The starting design is a 69-residue minibinder whose three helices sit against a largely helical surface of the bacterial S23 ribosomal protein.

Target sequence: MSQSSYKDLIAWQKGMGLVAAIYDATEGFPPHEQFGLVSQMRRAAVSVPSNIAEGKAHYSNRDFVRFLRHARGSLAEIETQVLIAQQRQYLPATTTTKLTQQLDELGRILSGLINSLKERERAQDPELGTQD

Starting design: SRELARAFVQVFEHAARSNNEALRELAEKYEPIYRKAAAGEELSEEERQEAKAMFDDMDRLVEREIERQ

Backbone model:
Amino acid sequence: MSQSSYKDLIAWQKGMGLVAAIYDATEGFPPHEQFGLVSQMRRAAVSVPSNIAEGKAHYSNRDFVRFLRHARGSLAEIETQVLIAQQRQYLPATTTTKLTQQLDELGRILSGLINSLKERERAQDPELGTQD
Amino acid sequence: SRELARAFVQVFEHAARSNNEALRELAEKYEPIYRKAAAGEELSEEERQEAKAMFDDMDRLVEREIERQ
């Protein structure tokens, strides 16, 4: 019943939207990418909300932060893949801009959530406040 | 698409185990509809509308949580 509770839900909600956006964006990629870039992008997108939900299943903020860091890593992976797809002309610039904006927004939400959880862990165990 | 529905089922399986009640409730509501779609089964018009409304339902839950603050 803290503010981090609804921010978890926002992050998860945005992650689900990202999954839909990536599946839509990759639908027109050439067949030779189906087991390459398409598969990689879709797997990375799914991992974002999956890690948010998985991390929330744990009782400690330290564990939750670990899962959120994995989700943030997946966002960085997707961003690189989106830029590669644009360079190969699989994505128009307008789609790349929209996806990058979604990725940036979710990245800020995840970073804010991680920082909030680390502050709570520092209050309970000051030695952990030196991580990240 | 069936592929997207399978992706959402995977995410809902994780959400169903969450300590977050709102995530569990969303998963309980939407996993069966998306699982049916992922299996290729015919959805009723009502089921299709509920599947499309999943993001609206998430928005409403977020608004409800904000109001509780």

The binder's first helix runs from target Y23 and R42, past W12 and M16, to S50 and E54. The following loop reaches target K56 and A57, the second helix covers target L9 and W12, and the third lies along the target from Y6 to G17. All structures and binding effects described here are computed predictions, not measurements.

## A7Q

Binder A7, in the first helix, rests against target Y23. With glutamine there, predicted affinity falls sharply, and no reliable bound arrangement emerges. The helix probably lies too close to the tyrosine to admit a longer side chain. The starting sequence remains the working design.

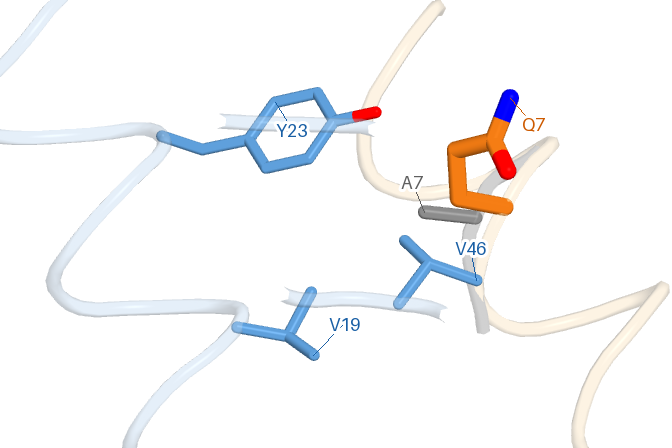
A7Q, with the old side chain in gray, the new one in orange, and target V19, Y23 and V46 in blue. Dashes in these pictures mark polar contacts in a single prediction; the description keeps to bonds found in a majority of the models.

## N19I

In the loop after the first helix, binder N19 touches target A57 and hydrogen-bonds to its backbone. The isoleucine variant comes out far behind in the prediction and cannot be placed with confidence. A branched, nonpolar side chain may suit neither the loop's shape nor the nearby polar backbone, and N19 stays.

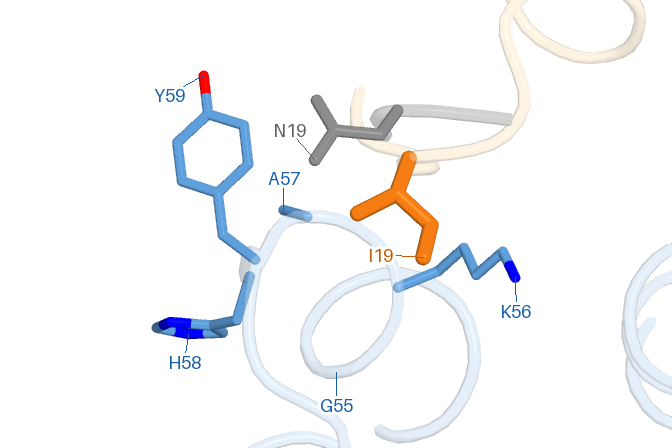
N19I, laid onto the earlier design's pose, beside target K56, A57, H58 and Y59.

## F12I

This mutation replaces binder F12, a first-helix ring lying against target W12 and M16. Predicted binding is much weaker, with no dependable pose. Isoleucine is also hydrophobic, so the ring's reach and flat shape are likely what matter. F12 is retained.

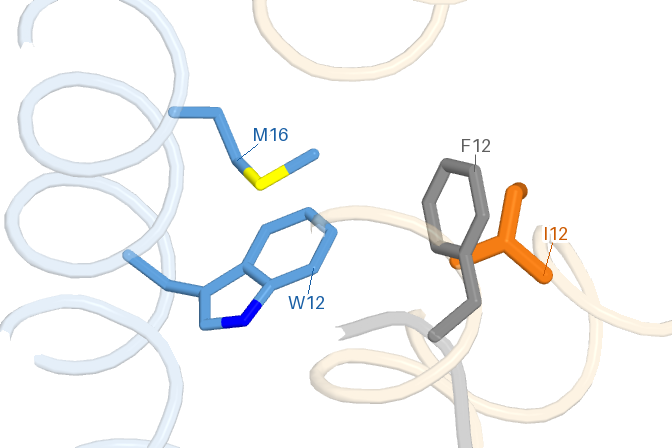
F12I, overlaid on the earlier design's pose, with target W12 and M16.

## H14Y and L26G

Binder H14, in the first helix, touches target S50 and hydrogen-bonds to E54, while binder L26, in the second, meets target W12. Predicted affinity falls, and the pair is dropped. Y14 touches both of the histidine's partners without the hydrogen bond, G26 makes no lasting contact, and binder M58 loses target M16. Glycine may leave a gap and loosen its helix, though either mutation could contribute.

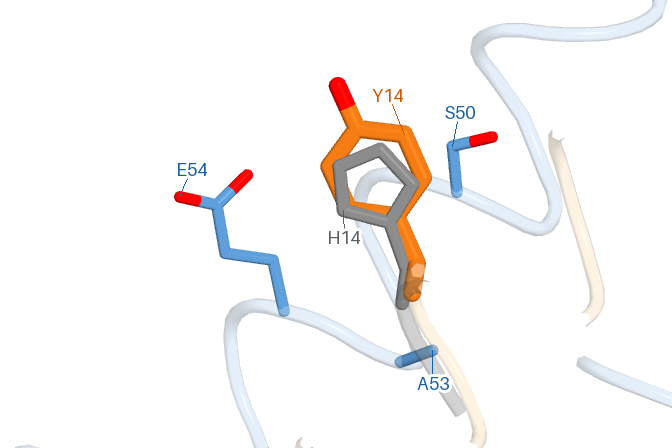
H14Y beside target S50, A53 and E54.

## E3A and V11D

In the first helix, binder E3 touches target Y23 and forms a salt bridge with R42, while binder V11 nestles among target W12, M16 and P49. The variant lands far behind in the prediction and is set aside. Its placement is uncertain, but burying aspartate's charge among nonpolar groups is a plausible cause. The effect of E3A cannot be separated out.

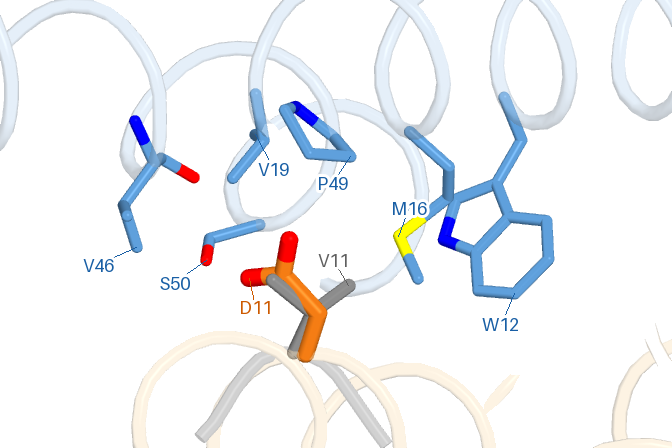
V11D, laid onto the earlier design's pose, among target W12, M16, V46 and P49.

## A7M and D59N

Binder A7 faces target Y23, and binder D59, in the third helix, hydrogen-bonds to target Q13. Together the mutations make predicted binding much weaker, leaving no trustworthy pose, and neither is kept. Crowding at position 7 would agree with A7Q, although D59N may share the blame.

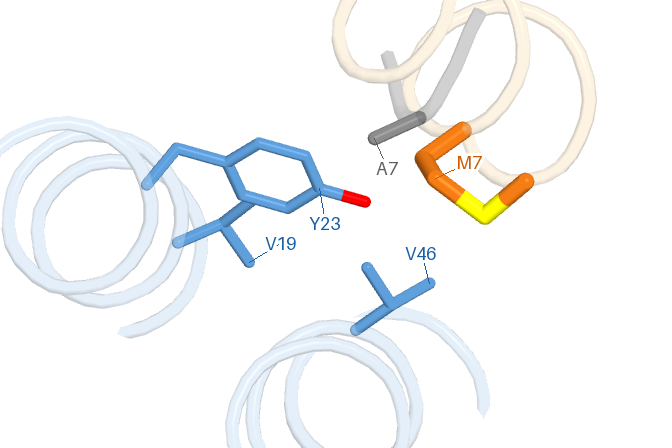
A7M with target V19, Y23 and V46.

## E3K

This mutation reverses the charge of binder E3, which lies against target Y23 and pairs with R42. Predicted affinity rises, and the variant becomes the working design. K3 still touches the tyrosine but puts a positive charge near the arginine, and binder N20 loses contact with target K56. These contacts do not explain the gain, though they suggest the salt bridge is dispensable.

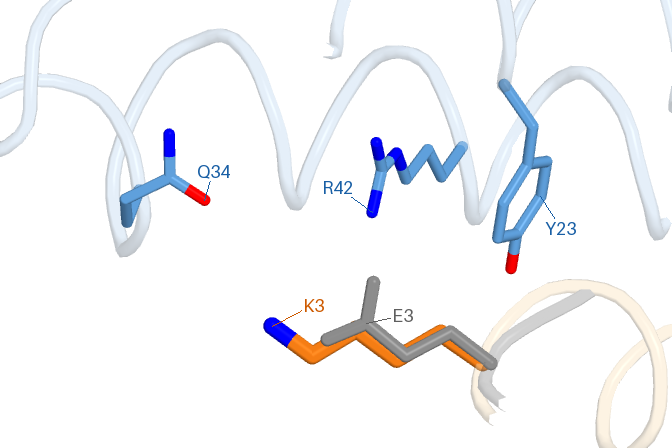
E3K near target Y23, Q34 and R42.

## N19G and E65M

Binder N19 now hydrogen-bonds to the backbone of target K56 and touches A57, while binder E65, in the third helix, rests on target Y6. The prediction puts this variant far behind the working design, and both mutations are discarded. No convincing complex emerges. Glycine might make the loop too flexible, but E65M could also be responsible.

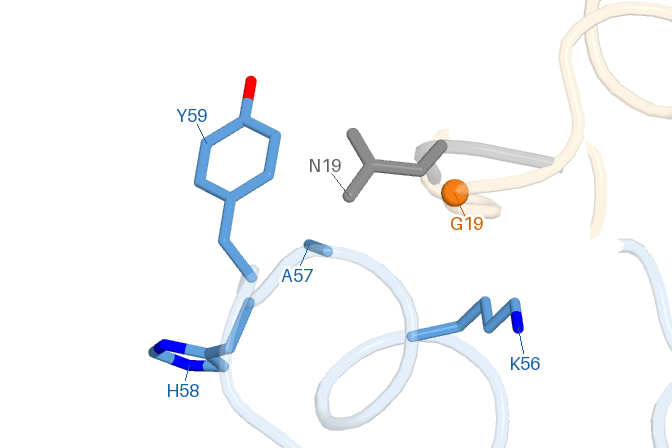
N19G, overlaid on the earlier design's pose, with target K56, A57, H58 and Y59.

## K3A and L26F

Binder K3 touches target Y23 close to the like charge of R42, and binder L26 contacts target W12. Predicted binding is much stronger, so both mutations enter the working design. A3 keeps the tyrosine contact and F26 the tryptophan contact. Alanine may relieve repulsion while phenylalanine offers the tryptophan a broader surface, but neither can be credited alone.

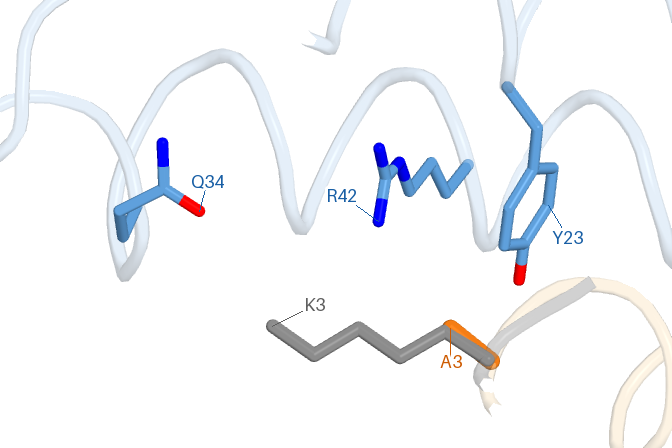
K3A beside target Y23, Q34 and R42.

## H14L and L23A

Binder H14 contacts target S50 and hydrogen-bonds to E54; binder L23, in the second helix, covers target L9 and W12. Predicted affinity is about unchanged, and the working design stands. L14 keeps only the serine contact, A23 merely grazes its partners, and a salt bridge from binder R17 to target E54 disappears. These lost contacts may contribute little, unless the two mutations offset each other.

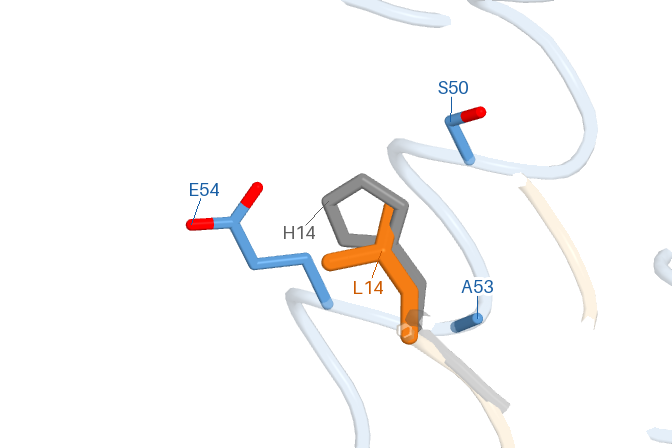
H14L with target S50, A53 and E54.

## V62I

Binder V62, in the third helix, sits against target L9, I10 and Q13. Isoleucine comes out roughly level in the prediction and is not adopted. It meets the same residues, suggesting room for an extra carbon but little to gain from it.

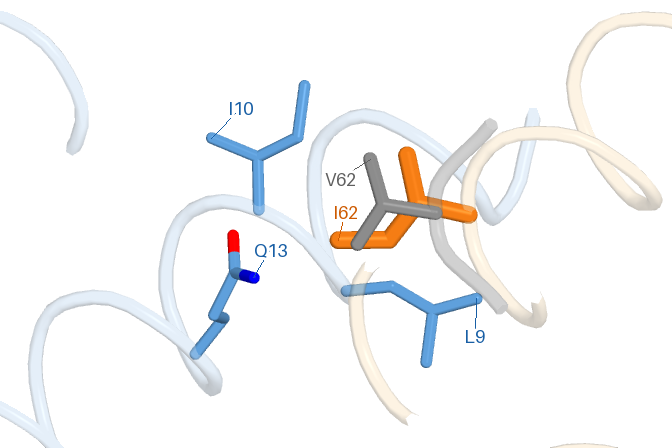
V62I against target L9, I10 and Q13.

## F26H and L61A

Binder F26 lies against target W12, while binder L61, in the third helix, only brushes target L9. Predicted affinity falls steeply, and neither mutation is carried forward. H26 still meets the tryptophan, A61 has no consistent contact, and binder M58 loses target M16. A more polar ring may suit this patch poorly, or trimming L61 may undermine the binder's own packing.

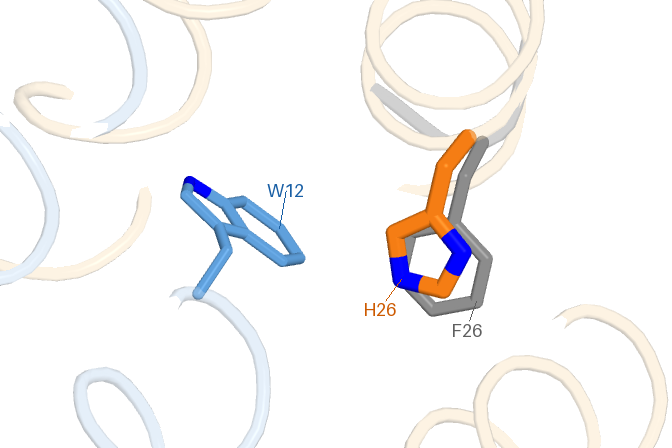
F26H beside target W12.

## V11S

Serine replaces binder V11 amid target W12, M16 and P49. Predicted binding is weaker, so valine stays. S11 keeps the methionine and proline contacts but loses the tryptophan. Like the variant containing V11D, this points to a site that prefers a nonpolar side chain.

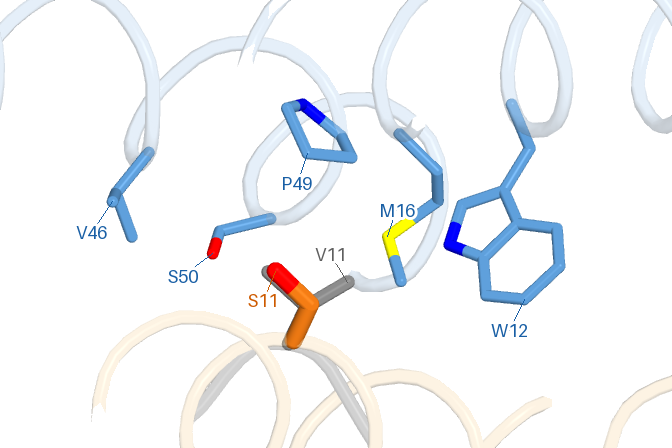
V11S among target W12, M16, V46, P49 and S50.

## N19E

In the working design, binder N19 touches target K56 and hydrogen-bonds to its backbone. Glutamate leaves predicted affinity much the same, and asparagine is kept. E19 bonds to K56 backbone to backbone and touches target A57 and H58. Given the isoleucine and glycine variants, the loop may need a polar residue that preserves its shape, without requiring asparagine itself.

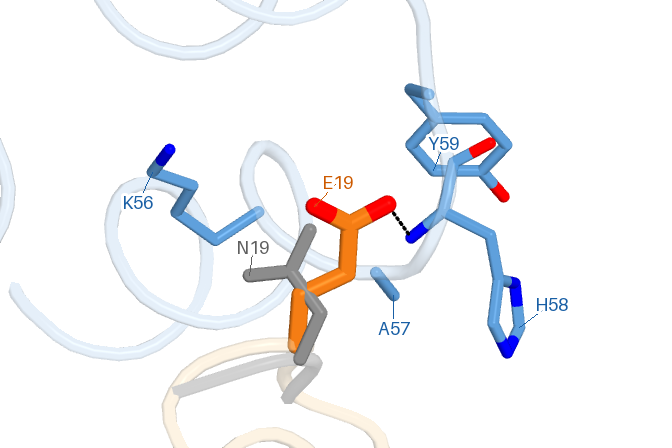
N19E alongside target K56, A57, H58 and Y59.

## A15I and F55L

Binder A15, in the first helix, touches target W12, and binder F55, in the third, covers target M16 and G17. This pair finishes far behind in the prediction and is dropped. I15 still touches W12, but binder V11 and F12 no longer do, and L55 has no stable hold on the target. Binder I66 gains target I10. Isoleucine may wedge its neighbors away from the tryptophan, while leucine may lack the ring's reach.

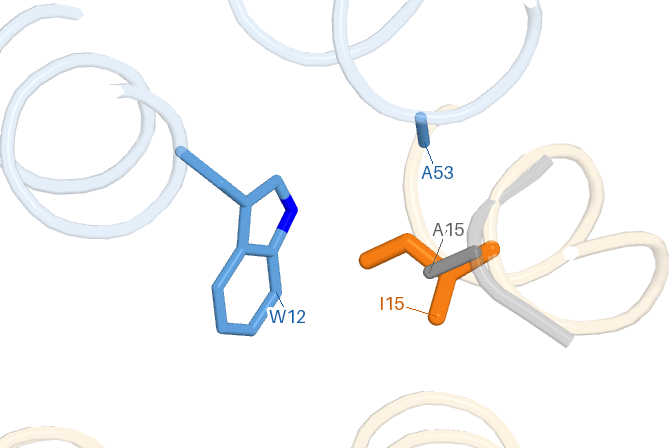
A15I with target W12 and A53.

## M54F and M58L

In the third helix, binder M54 scarcely reaches target M16, while binder M58 contacts target W12, Q13 and M16. Predicted affinity rises, and both mutations join the working design. F54 now settles against M16, L58 keeps W12 and Q13, and binder F55 gains target A20. The new ring appears to take over the methionine contact from position 58, though the two mutations are not tested separately.

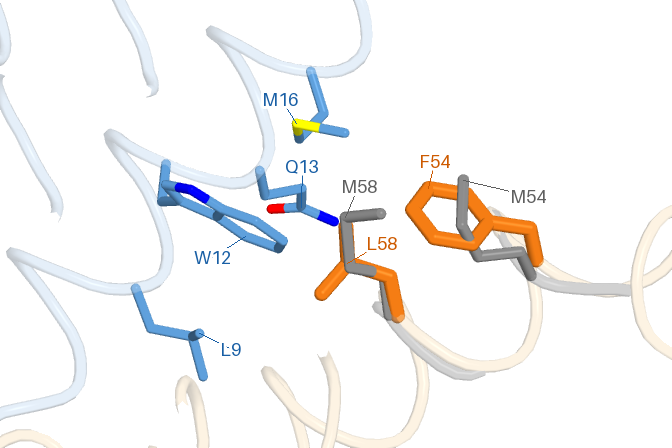
M54F and M58L near target L9, W12, Q13 and M16.

## The resulting design

The best design overall carries E3A, L26F, M54F and M58L. It comes out far ahead of the start in the prediction, with a confidently modelled interface.

Final sequence: SRALARAFVQVFEHAARSNNEALREFAEKYEPIYRKAAAGEELSEEERQEAKAFFDDLDRLVEREIERQ

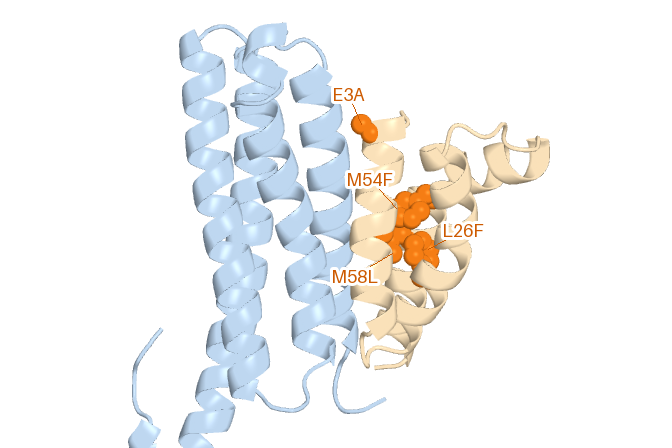
The whole final complex, with the target in pale blue, the binder in pale orange, and side chains that differ from the start as orange spheres.

The predictions favor a binder that surrounds target W12 and M16 with closely fitted nonpolar side chains. Single mutations support valine at binder position 11 and phenylalanine at 12. Paired mutations, with less certain attribution, support phenylalanine at 26, 54 and 55 and leucine at 58. Alanine is favored at binder position 7, facing target Y23, and probably at 15, facing target W12.

Toward the edges, the predictions allow more freedom. Binder position 3 does well as alanine, without a salt bridge to target R42. Position 19 accepts asparagine or glutamate, 62 accepts valine or isoleucine, and H14L with L23A is tolerated. The changes to avoid on the binder are bulk at 7, polarity at 11, and isoleucine at 12 or 19. The paired variants also caution against bulk at 15, glycine at 19 or 26, histidine at 26, and losing the ring at 55.